The target is the catalytic domain of a dual specificity phosphatase from Planctomycetia.

Target sequence: MRRLPGCSLWLGHAGDARDVPALRAAGIEAVVELAIDEAPAALPRDLARGRFPLVDGAGNPPWLLRAAVDMVALSLRANVPTLVCCGAGMSRTPAVAGAAIAMVLGCSPDEALAIAVEGGPADVSPNLWRDLSVLLDGGTGDVPDSGLGP

Starting minibinder sequence: RKLSAREKFALVQALNKIAKENPDGDEEKMREQAREVIKALLEQGGDADEILETLGRLDNPLIKKIAIEVLKELQ

Folding the sequences together gives this model.
Amino acid sequence: MRRLPGCSLWLGHAGDARDVPALRAAGIEAVVELAIDEAPAALPRDLARGRFPLVDGAGNPPWLLRAAVDMVALSLRANVPTLVCCGAGMSRTPAVAGAAIAMVLGCSPDEALAIAVEGGPADVSPNLWRDLSVLLDGGTGDVPDSGLGP
Amino acid sequence: RKLSAREKFALVQALNKIAKENPDGDEEKMREQAREVIKALLEQGGDADEILETLGRLDNPLIKKIAIEVLKELQ
Repeated sequence: MRRLPGCSLWLGHAGDARDVPALRAAGIEAVVELAIDEAPAALPRDLARGRFPLVDGAGNPPWLLRAAVDMVALSLRANVPTLVCCGAGMSRTPAVAGAAIAMVLGCSPDEALAIAVEGGPADVSPNLWRDLSVLLDGGTGDVPDSGLGP
Repeated sequence: RKLSAREKFALVQALNKIAKENPDGDEEKMREQAREVIKALLEQGGDADEILETLGRLDNPLIKKIAIEVLKELQ
């Protein structure tokens, strides 16, 4: 797993969520699991956790995408050391992290994705990113001055 | 000069950390810590209007207020 520079967010794969000594050494307080195709990790009871079982591609329900993005955005705002992970950590992980950064900054989705993928391996599904970008643009009305919604 | 998305992100994350580390709302300590962060961006030529816009994105009302006041003091 890798820490995004200047923040408390860590990006990783399903194996990182299973490595409890490494989570402790990094000071992780929360784990966000994004892979429908991975079994839930056995996490200590004192770690906060969210599991949002996403497919790596199109067709995720908008509410599920929003819930995953909202949890990561809250961890950014509260400066909570958080691991975001999926199967390989190359698509769902940087996509959801990028969408959360865009929500927090009000910057373009593509600028935010560039932050999320910097310094690590990434092969983000174009269809997943399109669905997340639509979510950010169309909004549910929860982001009052992003310039993306009335 | 314009702030990059990376610089905006670093600013927001630094200020969110200050808010987390001062749960009792020690405004003097938060102000000194916020001053270090904002001063560094200004010294690197960061545009004050873009810094102000970025500070508007903060959720925590206390650190937002303090950071805006600090930005005004440093100009």

Every structure and every effect on binding described here comes from computation, not from experiment.

## Design 1: positions 8, 20 and 57

We begin with three binder replacements: arginine in place of Lys8 and glutamate in place of Lys20, both on helix 1, and methionine in place of Arg57 on helix 3. Lys8 only grazes target Leu105, while Lys20 rests against target Asn79 and hydrogen-bonds to its backbone. Arg57 lies on target Leu105 and hydrogen-bonds to the backbone of Met103, Val104 and Leu105.

With these applied, predicted binding is greatly reduced, and the binder cannot be placed reliably. Lost backbone hydrogen bonds may be responsible, but we cannot single out one replacement. The starting design remains our reference, the best so far, on which we build.

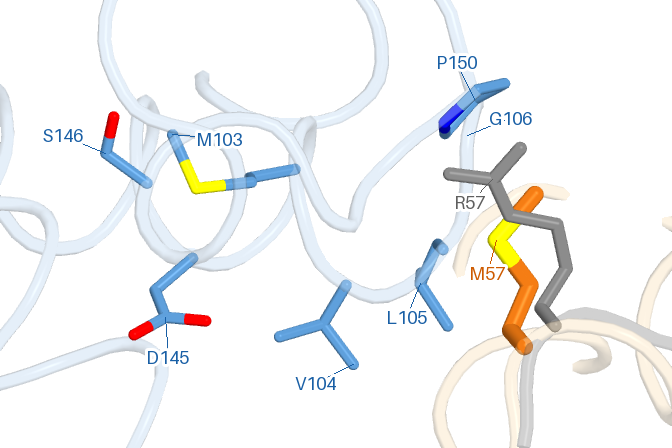
Methionine in place of Arg57 near target Met103 to Gly106, with the old side chain gray, the new one orange and target residues blue. In every panel, a dashed line is a polar contact in that particular model; only those that persist from model to model count as bonds in the text.

## Design 2: position 6

Next comes tryptophan in place of Arg6, early in helix 1. The arginine forms a salt bridge with target Glu118, leans on target Ile115 and hydrogen-bonds to that residue's backbone.

Following this replacement, the target is expected to be bound far worse than by the reference. No dependable model of the complex emerges. Tryptophan is rigid and uncharged, so it probably cannot stand in for a flexible side chain paired with glutamate.

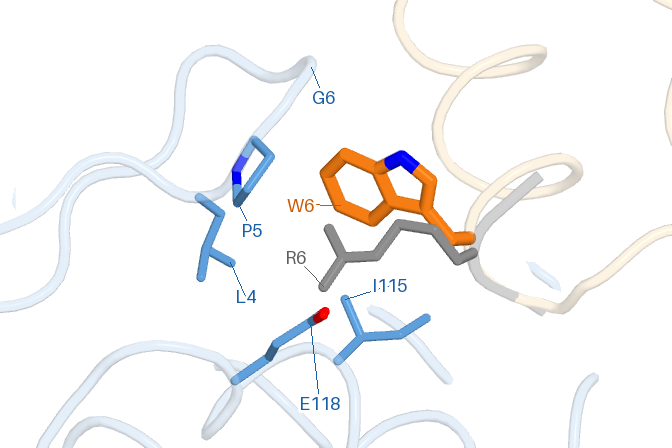
Tryptophan in place of Arg6, overlaid on the reference pose near target Ile115 and Glu118.

## Design 3: positions 10, 57 and 59

Now consider lysine in place of Ala10, aspartate in place of Arg57 and isoleucine in place of Asp59. Ala10, on helix 1, has no lasting target contact. Arg57 holds the target backbone around Val104, and Asp59, in the loop after helix 3, forms a salt bridge with target Arg77.

As far as predicted binding goes, this combination is severely detrimental, leaving the binder's position uncertain. Aspartate cannot donate hydrogen bonds to backbone carbonyls as arginine does, which is one plausible cause among the three replacements.

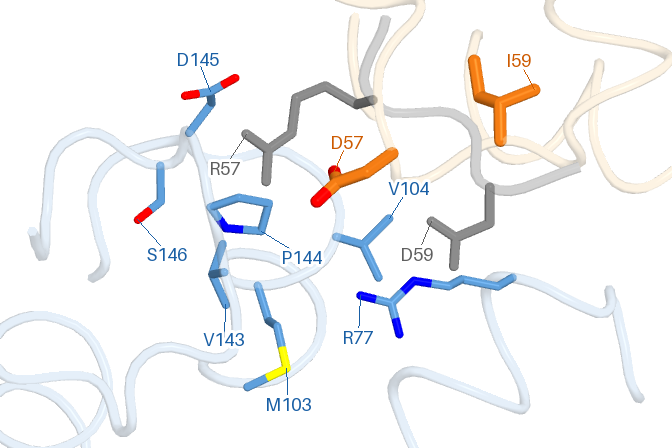
Aspartate in place of Arg57 and isoleucine in place of Asp59, overlaid on the reference pose near target Arg77, Met103 and Val104.

## Design 4: position 20

Here we have glutamine in place of Lys20, the binder residue that hydrogen-bonds to the backbone of target Asn79.

With this applied, modelled binding is reduced. Glutamine still touches Asn79, but the hydrogen bond is gone. Farther off, binder Arg57 loses its bonds to target Met103 and Val104, and binder Asp59 its salt bridge to target Arg77. The longer, charged lysine may therefore help seat the whole binder.

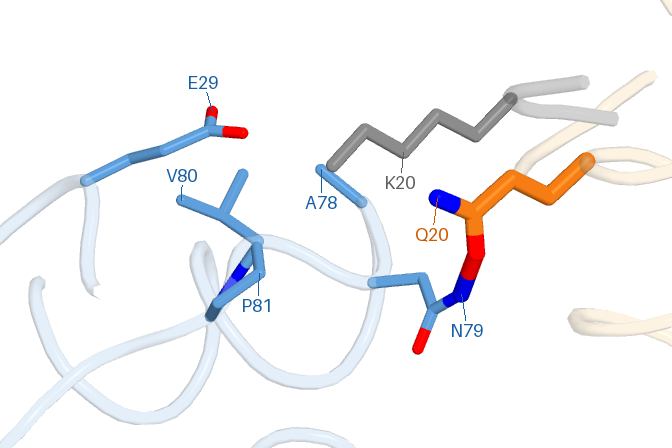
Glutamine in place of Lys20, beside target Glu29 and Asn79.

## Design 5: position 57

What about leucine in place of Arg57? The arginine both lies against target Leu105 and hydrogen-bonds to the backbone there.

Following this replacement, the target is predicted to be bound much more weakly than by the reference, with no trustworthy placement of the binder. Leucine could offer hydrophobic contact, but its side chain makes no hydrogen bonds, which suggests that arginine's polar tip matters.

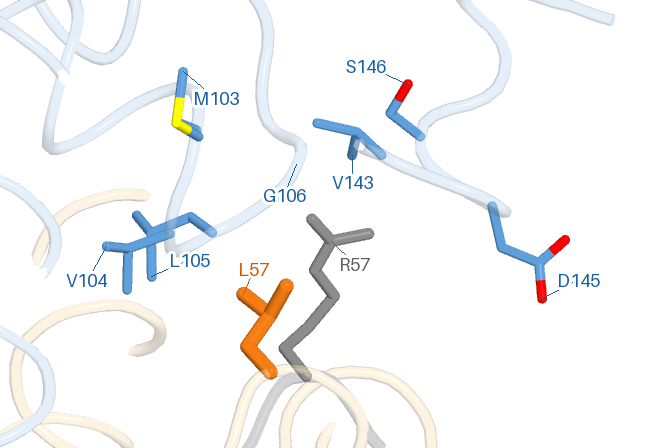
Leucine in place of Arg57, overlaid on the reference pose near target Met103 to Gly106.

## Design 6: position 10

Back on helix 1, we put asparagine in place of Ala10, which has no persistent partner on the target.

As far as computed binding goes, this is beneficial, and the design becomes our reference. Asn10 itself only brushes target Pro5, but binder Arg6, one helical turn away, gains a hydrogen bond to that proline's backbone. The benefit may be indirect, through a small adjustment in how the helix meets this loop.

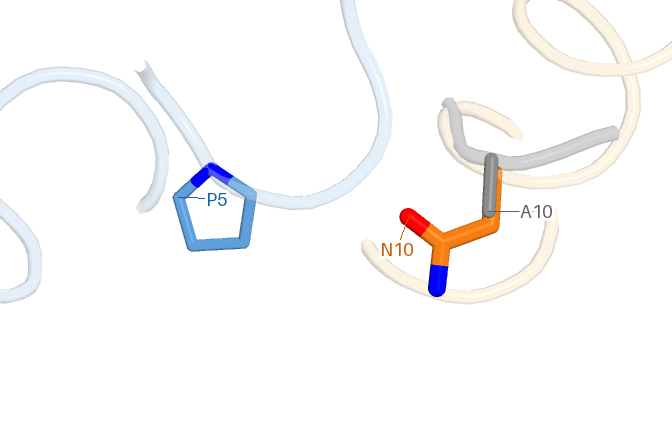
Asparagine in place of Ala10, beside target Pro5.

## Design 7: positions 5, 6 and 20

This design has serine in place of Ala5, alanine in place of Arg6 and glutamine in place of Lys20, all on helix 1. Ala5 touches target Glu111, and Arg6 engages target Pro5, Ile115 and Glu118. In the current reference, Lys20 pairs with target Glu29 as well as bonding to Asn79.

With all three applied, binding is expected to fall sharply, and no convincing complex is found. Removing salt bridges near both ends of the helix is a likely cause, though the individual effects cannot be separated.

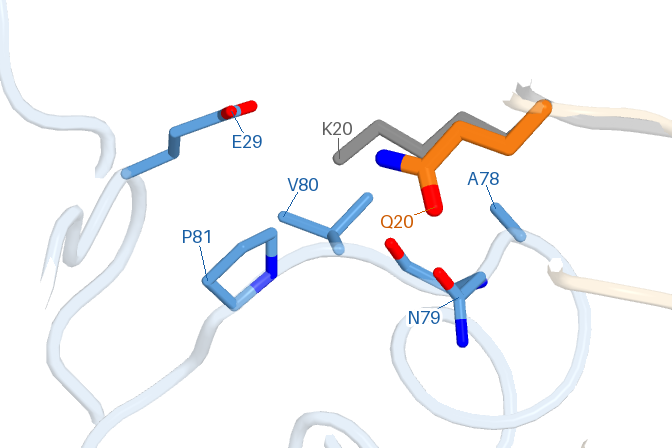
Glutamine in place of Lys20, overlaid on the reference pose near target Glu29 and Asn79.

## Design 8: position 20

Now take valine in place of Lys20, whose partners are target Glu29 and the backbone of Asn79.

Following this replacement, the target is predicted to be bound far worse than by the reference. Valine makes only glancing contact with target Ala78. Short and nonpolar, it presumably lacks both the reach and the chemistry that this loop region calls for.

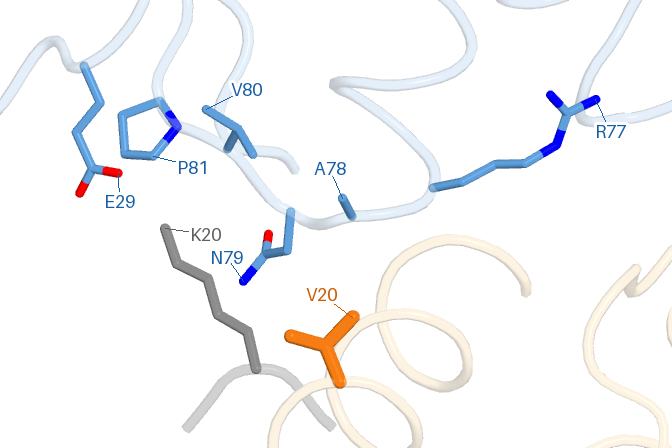
Valine in place of Lys20, near target Glu29, Ala78 and Asn79.

## Design 9: position 20

We stay here, with arginine in place of Lys20, again starting from contacts with target Glu29 and Asn79.

As far as predicted binding goes, the replacement is beneficial, and Arg20 joins Asn10 in the reference. The salt bridge, backbone hydrogen bond and packing all persist, so the contacts alone do not explain the gain. Perhaps the broader guanidinium group serves both partners with better geometry. Alongside glutamine and valine, this points to a need for length and positive charge.

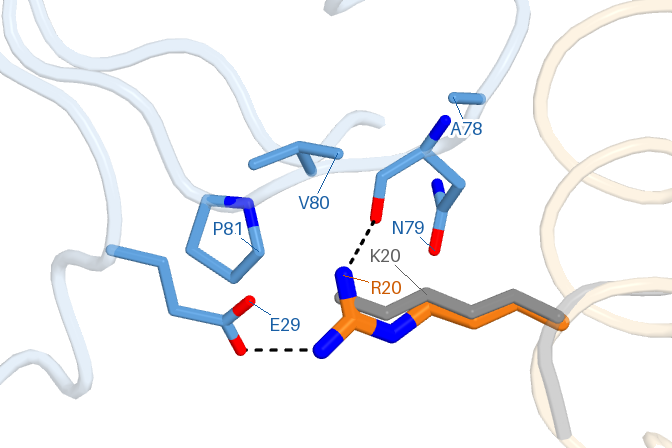
Arginine in place of Lys20, beside target Glu29 and Asn79.

## Design 10: position 13

In the middle of helix 1, we put tyrosine in place of Gln13, which sits against target Cys7.

With tyrosine there, computed binding is greatly reduced, and the binder's placement becomes unreliable. We have no new contacts to interpret, but a rigid aromatic ring may be too bulky for this spot.

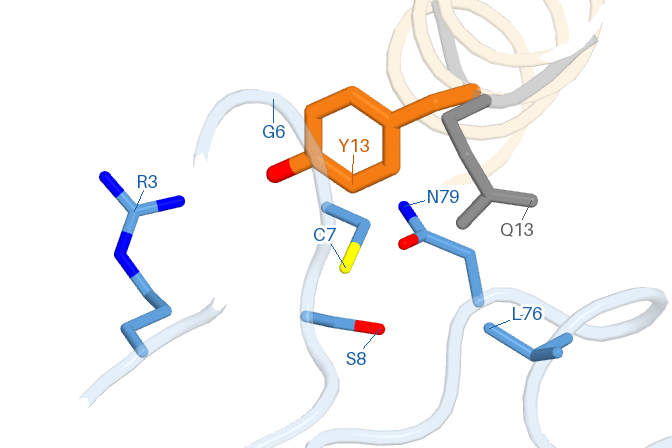
Tyrosine in place of Gln13, near target Cys7, Leu76 and Asn79.

## Design 11: position 13

At the same site, facing target Cys7, we have methionine in place of Gln13.

Following this replacement, the target is expected to be bound better than by the reference, so we carry Met13 forward. It keeps the contact with Cys7 and also reaches target Leu76. Some packing disappears elsewhere: binder Ala5, Arg6 and Phe9 lose touch with target Cys107, Ile115 and Leu76, respectively. A flexible, nonpolar chain apparently fits this hydrophobic patch well enough to compensate.

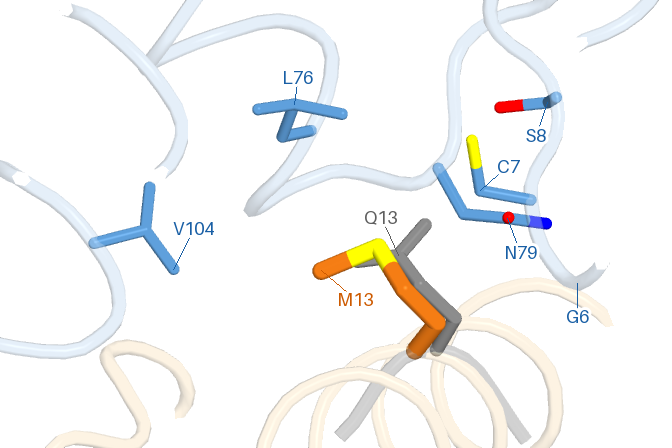
Methionine in place of Gln13, beside target Cys7 and Leu76.

## Design 12: position 6

Next is leucine in place of Arg6, which at this stage hydrogen-bonds to the backbone of target Pro5 and pairs with target Glu118.

As far as modelled binding goes, this is strongly detrimental. Leucine settles against target Ile115, and binder Ala5 regains target Cys107, but the arginine's polar interactions vanish. Together with the tryptophan result, this suggests that hydrophobic contact cannot replace them.

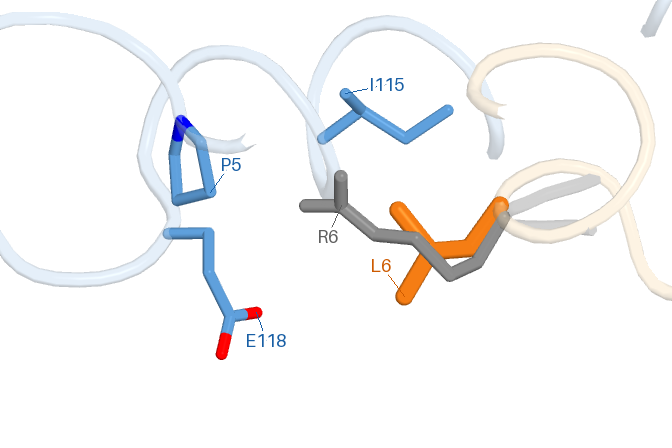
Leucine in place of Arg6, near target Pro5, Ile115 and Glu118.

## Design 13: position 13

Now we put arginine in place of Met13, which nestles against target Cys7 and Leu76.

With this applied, predicted binding drops steeply, and no reliable arrangement of the two proteins emerges. Arginine is flexible like methionine, but it is larger, and burying its charge against nonpolar residues would probably be costly.

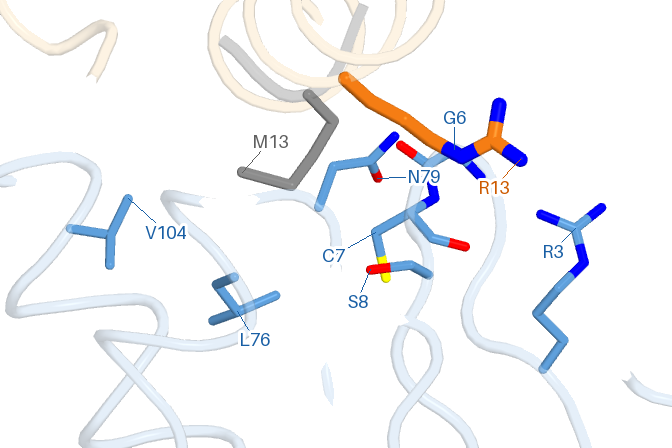
Arginine in place of Met13, near target Cys7 and Leu76.

## Design 14: position 56

Over on helix 3, consider asparagine in place of Gly56, which makes no consistent contact with the target.

Following this replacement, the target is predicted to be bound about as well as by the reference, which we keep. Asparagine finds no steady partner either, although binder Ala5 picks up target Cys107. This side chain seems to contribute little to the interface.

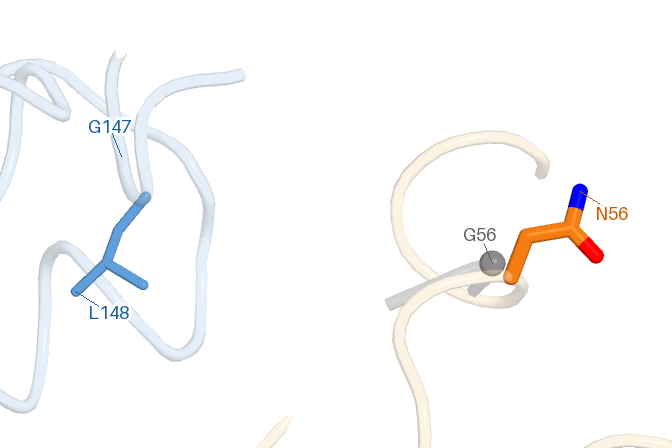
Asparagine in place of Gly56, near target Gly147 and Leu148.

## Design 15: positions 9, 59 and 64

Here we combine leucine in place of Phe9, alanine in place of Asp59 and arginine in place of Lys64. Phe9, on helix 1, sits among target Leu4, Cys7, Ile101, Leu105 and Ile115. Asp59 by now touches target Arg77 without a salt bridge, and Lys64, on helix 4, has no regular target contact.

As far as computed binding goes, the combination is beneficial, and all three enter the reference. Leu9 retains only target Leu105 and Ile115, Ala59 still touches target Arg77, and Arg64 stays out of the interface. Meanwhile, binder Ala5, Arg6 and Lys8 gain packing against target Cys107, Ile115 and Leu105, respectively. The smaller leucine might let helix 1 settle closer, but none of these replacements is tested alone, so none can take the credit.

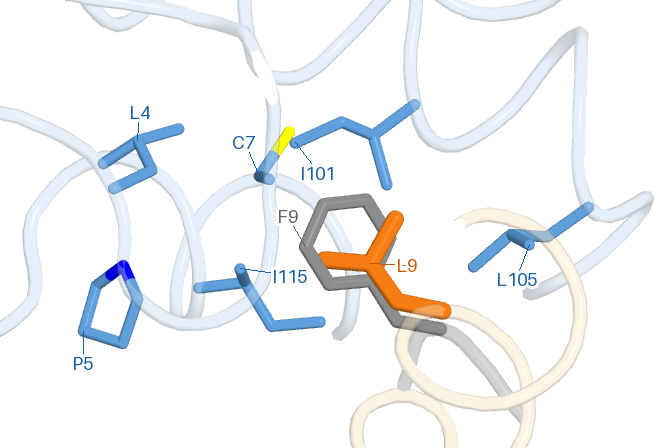
Leucine in place of Phe9, near target Ile101, Leu105 and Ile115.

## Design 16: position 65

On helix 4, we put arginine in place of Lys65, another residue without a stable target contact.

With this applied, binding is expected to be roughly maintained, and the reference stands. The arginine does not engage the target either. That is understandable for an exchange that preserves charge away from the interface.

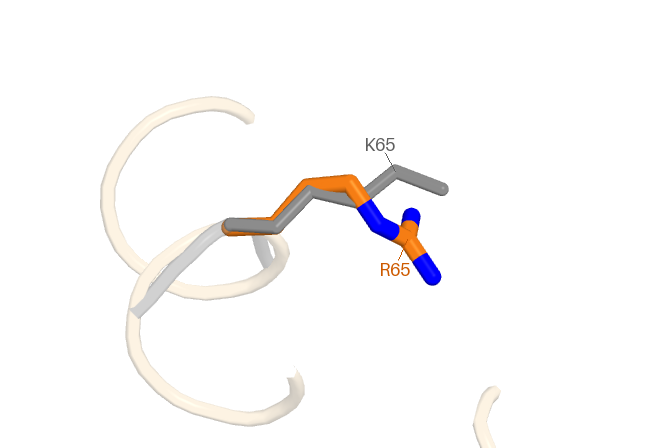
Arginine in place of Lys65, with no target residue close enough to show.

## Design 17: position 55

Now take isoleucine in place of Leu55, a helix 3 residue with no sustained target contact.

Following this replacement, the target is predicted to be bound worse than by the reference. Isoleucine also lacks a target partner, so the contacts do not explain the loss. Its branching near the backbone might disturb the helix carrying binder Arg57, but that is conjecture.

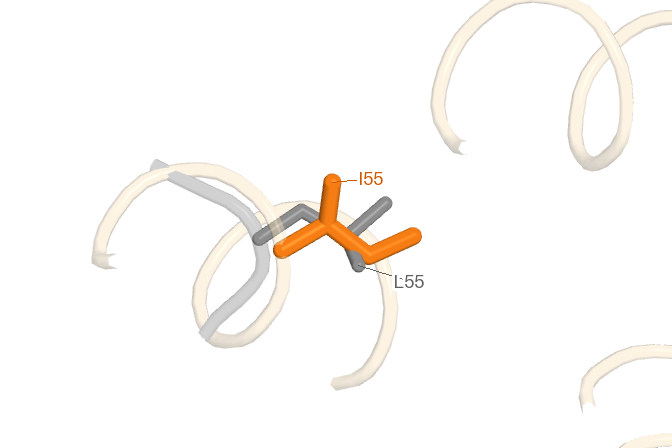
Isoleucine in place of Leu55, with no target residue near enough to draw.

## Design 18: position 57

We turn to tryptophan in place of Arg57. In the reference, this arginine hydrogen-bonds to the backbone of target Leu105 and rests against Leu105 and Gly106.

As far as predicted binding goes, the replacement is highly detrimental, and the binder has no well-defined position. Arginine probably suits the exposed carbonyls at the end of this target helix, where a neutral, rigid indole would be a poor substitute.

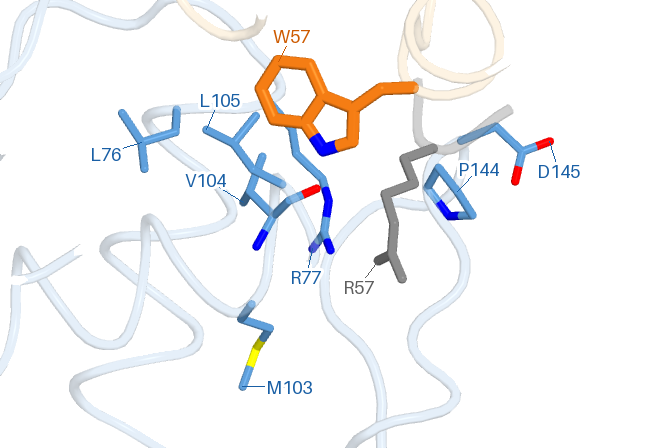
Tryptophan in place of Arg57, near target Met103, Val104 and Leu105.

## What this target wants

The best design overall is design 15, with predicted binding far better than at the start. It carries the new residues Leu9, Asn10, Met13, Arg20, Ala59 and Arg64.

Its sequence: RKLSAREKLNLVMALNKIARENPDGDEEKMREQAREVIKALLEQGGDADEILETLGRLANPLIRKIAIEVLKELQ

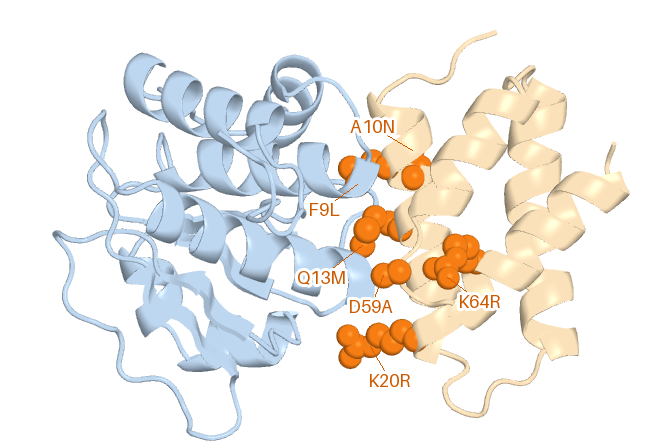
The final complex, with the target pale blue, the binder pale orange and side chains that differ from the start as orange spheres.

So what do the predictions favor? They favor a binder whose helix 1 has a hydrophobic center flanked by long, positive side chains. Binder Arg6 pairs with target Glu118 and bonds to the Pro5 backbone. At binder position 20, arginine is preferred even over lysine for engaging target Glu29 and Asn79.

Between them, medium-sized nonpolar side chains fit: binder Leu9 and Val12 cover target Leu105, and binder Met13 meets target Cys7, Leu76 and Asn79. Binder Asn16 bonds to the backbone of target Leu76, though, like Val12, it is never varied. At the edge, asparagine is favored over alanine at binder position 10. From helix 3, binder Arg57 holds the target backbone at Leu105, while nearby binder position 59 need not be acidic.

The predictions argue against giving up the positive charge at binder positions 6, 20 or 57, and against tyrosine or arginine at 13 or isoleucine at 55. The replacements at 56 and 65, which make no steady contact with the target, change little.